# Antibody variants against an IDEAL domain protein

The target is an IDEAL domain-containing protein from Bacillaceae: MIGHYIAAESFEQPINCLCPGGGHSGLLSLQQGDIIEVLDNRKFTIARGWHYLIHINNHWFVYISEKDLEECSRKGQLLSPFDMDLEANYLQFKINEALDGGNESAFHLLTARLKELSGLKESLGNFVKYLPV

The starting antibody Fv, numbered sequentially along its heavy (H:) and light (L:) chains: VH: QVQLVQSGAELKKPGASVKLSCKASGYTFTSYYISWVKQATGQGLEWIGEINPGSGSTYYNEKFKGRATLTADKSTSTAYMELRSLRSEDSAVYFCAREDGGRGFGIWGTGTTVTVSS VL: DIQMTQSPSSLSASVGDRVTITCKASDHVDMTLAWYQQKPGQAPRLLISGASRLQTGVPSRFSGSGTGKDYTLTISSLQPEDFATYYCQQLMLYTVTFGGGTKVEIK

Co-folded model of the target and the binder:
């Protein structure tokens, strides 16, 4: 899980404090294009297991449970550079399929998505390249 | 040099509004959040809120939500804080500060004194 | 919100003394923990970020330590220019919270 991810969509994720019992909660709110660095800082709680420290847009620090982070990744809400490369390859295949079948509406939807994904990948790449020291 | 230059002192009556300015220079304005901090005479520091000058996104301390409004003008590299429905308890020095990636505020303005008196 | 409890609220010390100020957070603040010095009529000055990272231009007699919830600012040999109020700060969970401050006075 360590590394950089980009939010592919706007979403909200409930989070909990690291206090005993896990009785406090907050809300992680991400917008499409927000960038998360998952750090090698981990804390364990009996109530919720392992938590990773994340650094959001080189700004806020938040602990999020490993389970919640994995779920966000599984849903495609957070994309790694590798995930974006895989999706781009899939989209290109589907675009070629739409062209071969004359499916104009699918072609326009798929090319719009590929353009959106390319923008996200460029944004993440620029963020990592130009991080403030 | 990196600096934040704040507007001059304000004298206001209760119920009025005030809009403070914080002009940034010496760095890329849109790359760093600006926070606003209140300090009443002889008191500690109280965070009001922050703004991302690039996106306009804001977060507020709950105590100030509904009364404080943070804005930024990219073309002039200036952040603003408006405080409405002023009360005598709002008499304080107000600082703007540049945030250092969630690791504290490395650059501070000189502060603007706001006095609310009837 | 994460509460920051700073102690003592004030202290008196002599030049050359070792001064220790503590800050206790209600939850983990880790690398978001910062320390400030403020002299009367001035803006705060960032001394330490990331709990222990000394800022450029800050004398080496200042040091920070701690992890999780418990943090300490130490001045190894107090100097006349160290008269000030000191604040801790955290930036976890979309909030910024300051400690109540510690006023350091010369005896």
């Amino acid at each position: 899980m360590i590394g950089h991810y980009i939010a592919a969509e706007s979403f909200e994720q409930p989070i909990n404090c690291l206090c005993p019992g896990g009785g406090h909660s907050g809300l992680l709110s991400l917008q499409q294009g927000d960038i998360i660095e998952v750090l090698d800082n981990r804390k364990f709680t009996i109530a919720r297991g392992w938590h990773y420290l994340i650094h959001i847009n080189n700004h806020w620090f938040v602990y999020i449970s490993e389970k919640d982070l994995e779920e966000c990744s599984r849903k495609g809400q957070l994309l790694s550079p590798f995930d974006m490369d895989l999706e781009a390859n899939y989209l290109q295949f589907k675009i070629n399929e739409a062209l071969d079948g004359g499916n104009e509406s699918a072609f326009h939807l798929l090319t719009a998505r590929l353009k959106e994904l390319s923008g996200l990948k460029e944004s993440l790449g620029n963020f990592v390249k130009y991080l403030p020291v | 040099q990196v600096q934040l230059v704040q507007s001059g002192a304000e004298l206001k009556k209760p119920g009025a509004s005030v809009k403070l300015s914080c002009k940034a220079s010496g760095y890329t304005f849109t790359s760093y959040y600006i926070s606003w901090v209140k300090q009443a005479t002889g008191q500690g520091l109280e965070w009001i809120g922050e703004i991302n000058p690039g996106s306009g996104s804001t977060y507020y301390n709950e105590k100030f939500k509904g009364r404080a409004t943070l804005t930024a003008d990219k073309s002039t590299s200036t952040a603003y804080m408006e405080l409405r429905s002023l009360r005598s308890e709002d008499s304080a020095v107000y600082f703007c500060a540049r945030e250092d990636g969630g690791r504290g505020f490395g650059i501070w303005g000189t502060g603007t004194t706001v006095t609310v008196s009837s | 919100d994460i509460q920051m409890t700073q102690s003592p609220s004030s202290l008196s010390a002599s030049v050359g003394d070792r001064v220790t100020i503590t800050c206790k957070a209600s939850d983990h603040v880790d690398m978001t923990l910062a320390w400030y010095q403020q002299k009367p009529g001035q803006a705060p000055r960032l001394l330490i970020s990331g709990a222990s990272r000394l800022q450029t231009g800050v004398p080496s007699r200042f040091s920070g330590s701690g992890t999780g919830k418990d943090y300490t600012l130490t001045i190894s040999s107090l100097q006349p220019e160290d008269f000030a109020t000191y604040y801790c700060q955290q930036l976890m969970l979309y909030t910024v919270t300051f400690g109540g401050g510690t006023k350091v006075e010369i005896k």

All structures and binding outcomes here are computed predictions, not measurements.

## The light-chain loops and CDR-H3

What do the swaps L:D27V and L:L91S do to the starting design, our first baseline? L:Asp27 touches target Cys17 and hydrogen-bonds to the Leu18 backbone, while L:Leu91 rests against target Trp60.

Result: Predicted binding is about the same, and the baseline stays. L:Val27 meets target Cys19, and L:Ser91 only grazes Trp60 and Phe61. The original side chains seem dispensable, though the effects could cancel.

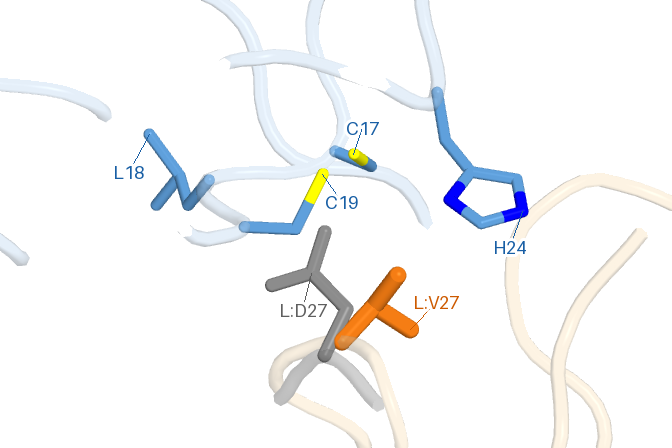
L:D27V near target Cys17, Leu18 and Cys19, with the old side chain gray, the new one orange and target residues blue. In every panel, a dashed line is a polar contact in that particular model; the text follows the consensus of the predictions, so the two can differ.

How about H:G101A, L:D30L and L:T95F? The H:Gly101 backbone hydrogen-bonds to target His55. L:Asp30 forms a salt bridge with target Lys43 and a hydrogen bond with Tyr63, and L:Thr95 brushes target Trp60.

Result: The variant ranks lower. Modelling cannot place it reliably, so no contacts show which swap is responsible.

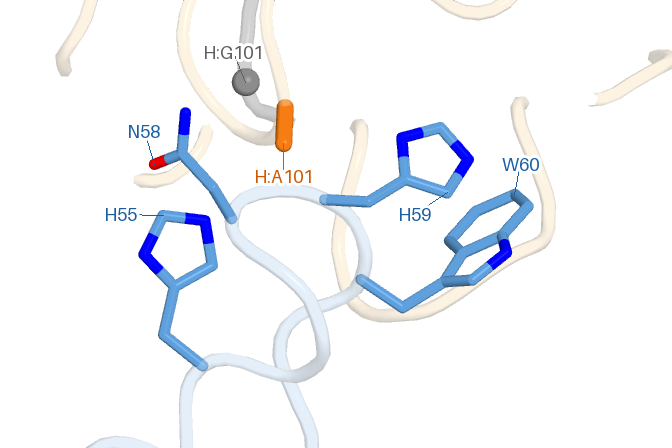
H:G101A laid onto the baseline pose, near target His55 and His59.

What if L:L93G removes a side chain entirely? L:Leu93 lies against target Val62, and its backbone hydrogen-bonds to that of target Phe61.

Result: The swap is predicted to boost binding and enters the baseline. Glycine keeps the backbone bond while the pose shifts. H:Tyr33 and H:Tyr59 reach target Trp60, and L:Asp27 trades its bond to target Leu18 for a salt bridge with Lys43. Removing bulk probably lets the antibody settle better against this strand.

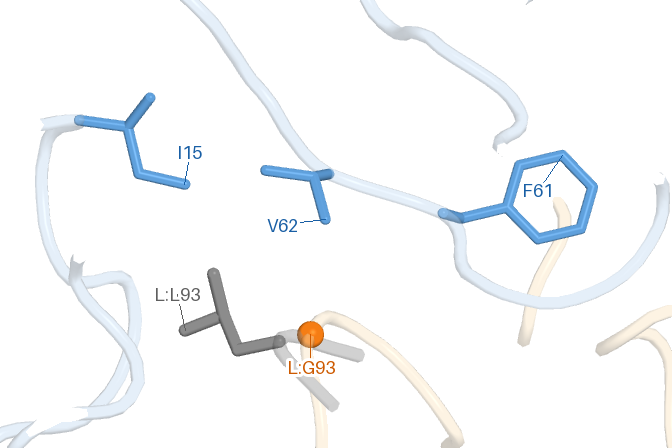
L:L93G beside target Phe61 and Val62.

What follows from L:D27I, L:D30V and L:Y94R? L:Asp27 now pairs with target Lys43, L:Asp30 touches and hydrogen-bonds to target Tyr63, and L:Tyr94 leans on target Trp60.

Result: This is a far poorer predicted binder, with no dependable pose. Losing both acids near a lysine could hurt, as could putting a charge into hydrophobic surroundings.

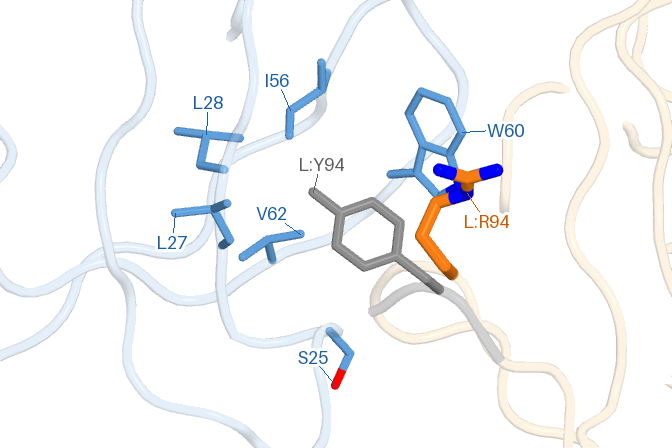
L:Y94R laid onto the baseline pose, among target Leu28, Ile56, Trp60 and Val62.

## Along the target strand from His59 to Tyr63

What happens when H:G102N adds a side chain in CDR-H3? H:Gly102 shares a backbone-to-backbone hydrogen bond with target His59.

Result: The swap is computed to be strongly unfavorable, and no convincing pose emerges. Such a close approach may require glycine's small size or unusual backbone angles.

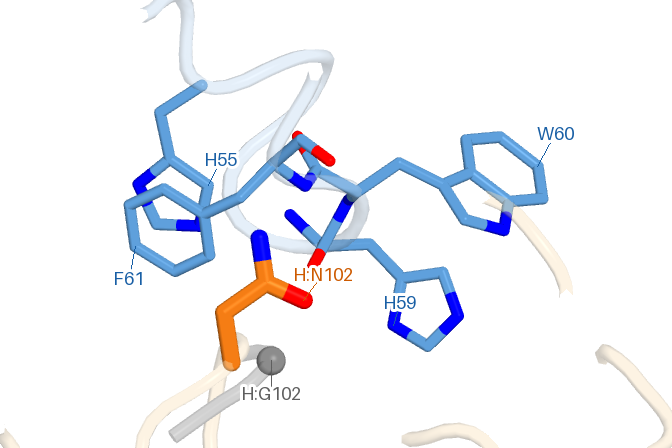
H:G102N laid onto the baseline pose, near target His59, Trp60 and Phe61.

Where do H:Y59G, L:D30M and L:Y94D lead? Both tyrosines contact target Trp60, and L:Asp30 hydrogen-bonds to target Tyr63.

Result: The variant ranks far lower and cannot be placed with confidence. Stripping two rings from around the tryptophan is a plausible cause, although the methionine may contribute.

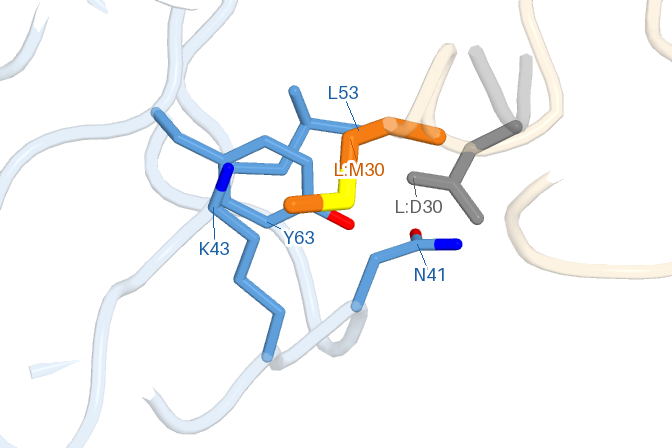
L:D30M laid onto the baseline pose, near target Lys43, Leu53 and Tyr63.

And H:Y32M with L:D30L? H:Tyr32 only skims target Pro132, while L:Asp30 has its bond to target Tyr63.

Result: The pair is predicted to diminish binding sharply, leaving no reliable pose. Every variant so far with a sizeable hydrophobic residue at L:30 ranks lower. That suggests a poor fit there, though none isolates the swap.

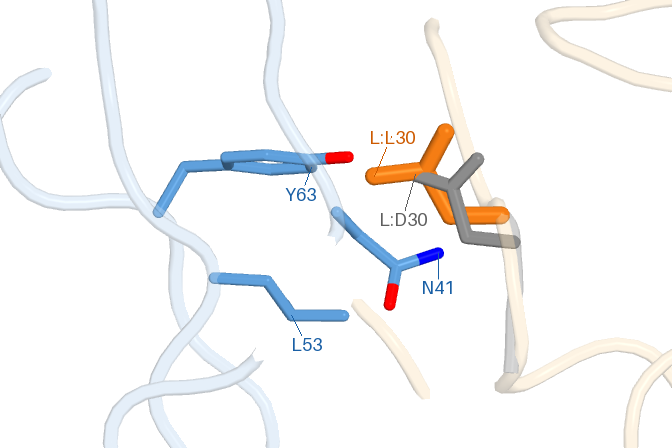
L:D30L laid onto the baseline pose, near target Asn41, Leu53 and Tyr63.

## The rings around target Trp60

How do H:Y33W, H:S57N and H:E99N fare? H:Tyr33 touches target His59 and Trp60, H:Glu99 touches the same histidine, and H:Ser57 has no lasting contact.

Result: The combination is computed to be roughly neutral and is not kept. H:Trp33 and H:Asn99 both contact target His59. H:Trp47 and H:Glu50 gain packing against target Trp60, perhaps offsetting the lost hydrogen bonds to target Trp60 and His55.

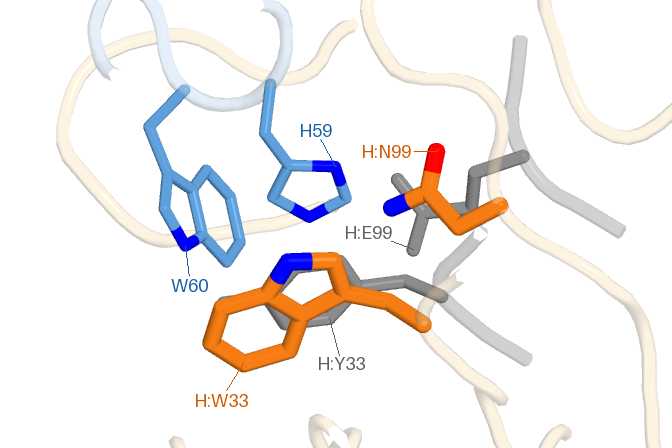
H:Y33W and H:E99N beside target His59 and Trp60.

What about the aromatic swaps H:Y59W, L:R53F and L:Y94F? Both tyrosines sit against target Trp60, while L:Arg53, in CDR-L2, has no regular partner on the target.

Result: The variant ranks about level, so the baseline holds. H:Trp59 and L:Phe94 stay on target Trp60, and the phenylalanine also reaches Leu28, Ile56 and Val62. Both positions appear to accept a different ring.

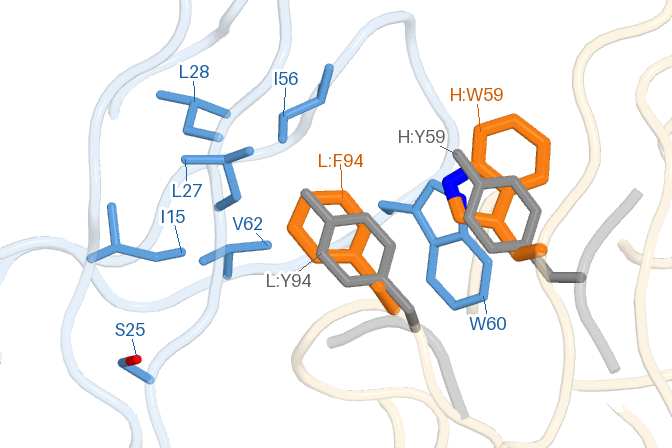
L:Y94F and H:Y59W with target Leu28, Ile56, Trp60 and Val62.

What if L:Y94F comes with L:M31A instead? L:Tyr94 contacts target Trp60, and L:Met31 lies against target Leu53 and Phe61.

Result: This is a better predicted binder and becomes the baseline. L:Ala31 keeps only target Phe61, L:Phe94 adds target Leu28, and L:His28 gains target Tyr63. Since L:Y94F also appears in a neutral variant, trimming L:31 may be what helps, but neither swap is tested alone.

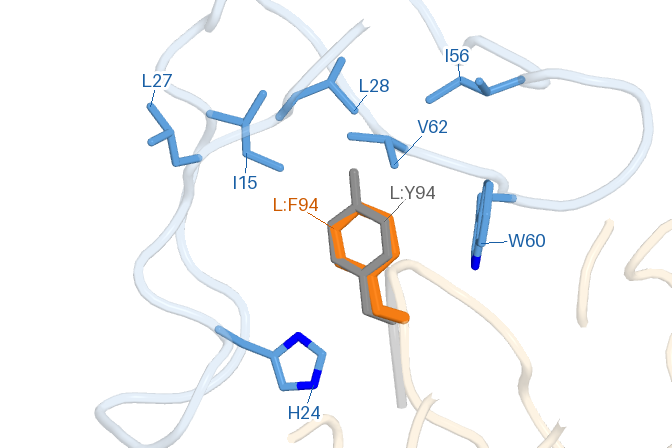
L:Y94F near target Leu28 and Trp60.

## The CDR3 loops and their neighbors

What comes of two serines, H:Y32S and L:T95S? Neither H:Tyr32 nor L:Thr95 consistently touches the target in this baseline.

Result: Predicted binding hardly moves, and the swaps are dropped. The serines make no lasting contact either, which probably explains the indifference.

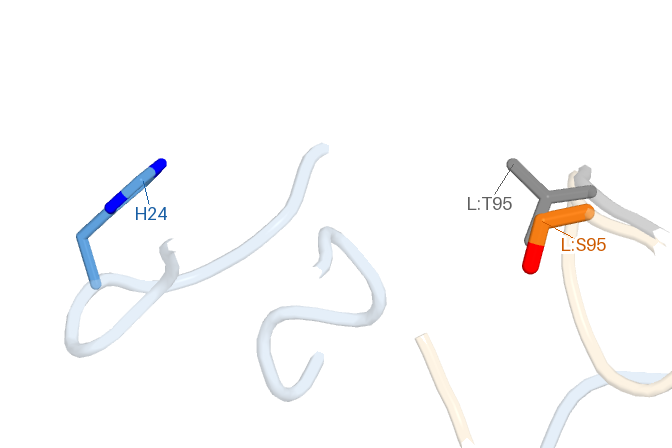
L:T95S with target His24.

How does a variant with H:Y33W, H:R103T and L:F94Y compare? H:Tyr33 contacts target His59 and Trp60, H:Arg103 lies on target Phe61, and L:Phe94 touches target Leu28 and Trp60.

Result: It is computed to be strongly unfavorable. H:Trp33 loses target Trp60 and L:Tyr94 loses target Leu28, while H:Thr103 still reaches Phe61. These modest changes do not explain so large a drop. Suspicion falls on H:R103T, because the other two residues are tolerated in earlier designs.

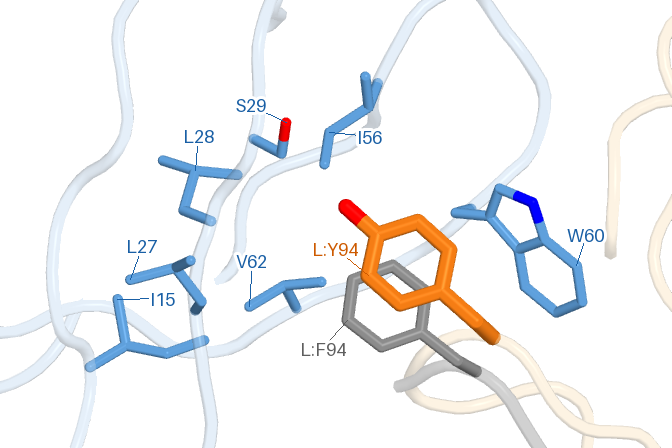
L:F94Y near target Leu28, Ile56 and Trp60.

What does a hydrophobic side chain do in H:G102L? Here H:Gly102 lightly brushes target Asn58, His59 and Phe61.

Result: The swap is predicted to diminish binding greatly, with no trustworthy pose. Polar asparagine and nonpolar leucine fare alike, which points to size or backbone shape as the constraint.

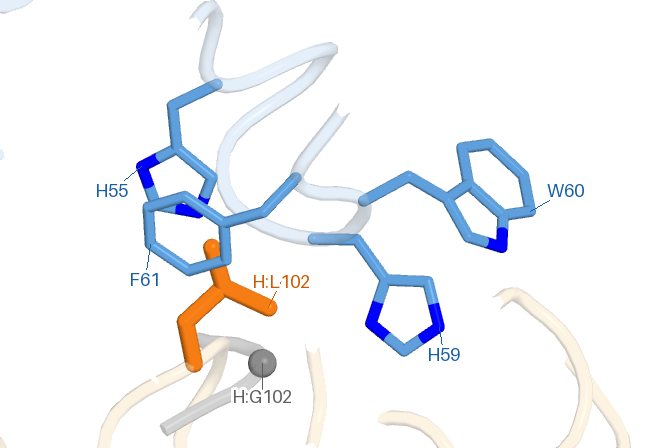
H:G102L laid onto the baseline pose, near target His59, Trp60 and Phe61.

What is the effect of L:D30A, L:L91H and L:F94Y? L:Asp30 hydrogen-bonds to target Tyr63, L:Leu91 now has no stable contact, and L:Phe94 meets target Leu28 and Trp60.

Result: The variant ranks higher and becomes the baseline. L:Ala30 gives up the hydrogen bond, L:His91 grazes target His59, Trp60 and Phe61, and L:Tyr94 keeps only Trp60. The contacts do not account for the gain. The aspartate does look dispensable here, so any earlier penalty at L:30 may reflect hydrophobic bulk.

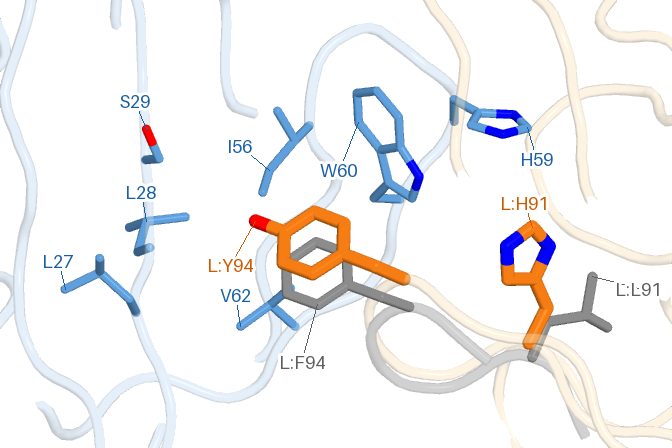
L:F94Y and L:L91H with target Leu28, His59 and Trp60.

## The whole interface

The best design carries L:D30A, L:M31A, L:L91H and L:L93G. It ranks far higher than the start, and its interface is predicted with moderate confidence.

Its sequence: VH: QVQLVQSGAELKKPGASVKLSCKASGYTFTSYYISWVKQATGQGLEWIGEINPGSGSTYYNEKFKGRATLTADKSTSTAYMELRSLRSEDSAVYFCAREDGGRGFGIWGTGTTVTVSS VL: DIQMTQSPSSLSASVGDRVTITCKASDHVAATLAWYQQKPGQAPRLLISGASRLQTGVPSRFSGSGTGKDYTLTISSLQPEDFATYYCQQHMGYTVTFGGGTKVEIK

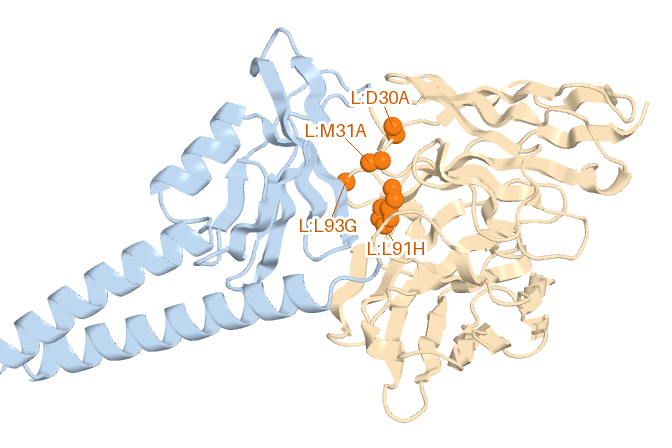
The final complex, with the target pale blue, the binder pale orange and side chains that differ from the start as orange spheres.

The predictions favor a binder built around the target strand from His59 to Tyr63. Aromatic rings at H:33, H:59 and L:94 surround target Trp60, with tyrosine serving at each. H:Glu50 hydrogen-bonds to target His59 and Trp60, and the H:Gly101 backbone to His55. H:Arg103, L:Ala31, L:Thr32 and L:Met92 cover target Phe61, while an acid at L:27 pairs with target Lys43.

They also favor glycine at L:93 and H:102, where the backbones come close. Less certainly, they favor alanine at L:30 and L:31 and histidine at L:91. The clearest thing to avoid is a bulky side chain at H:102. Combined swaps also argue against charge at L:94, larger hydrophobic residues at L:30 and replacing H:Arg103 with threonine.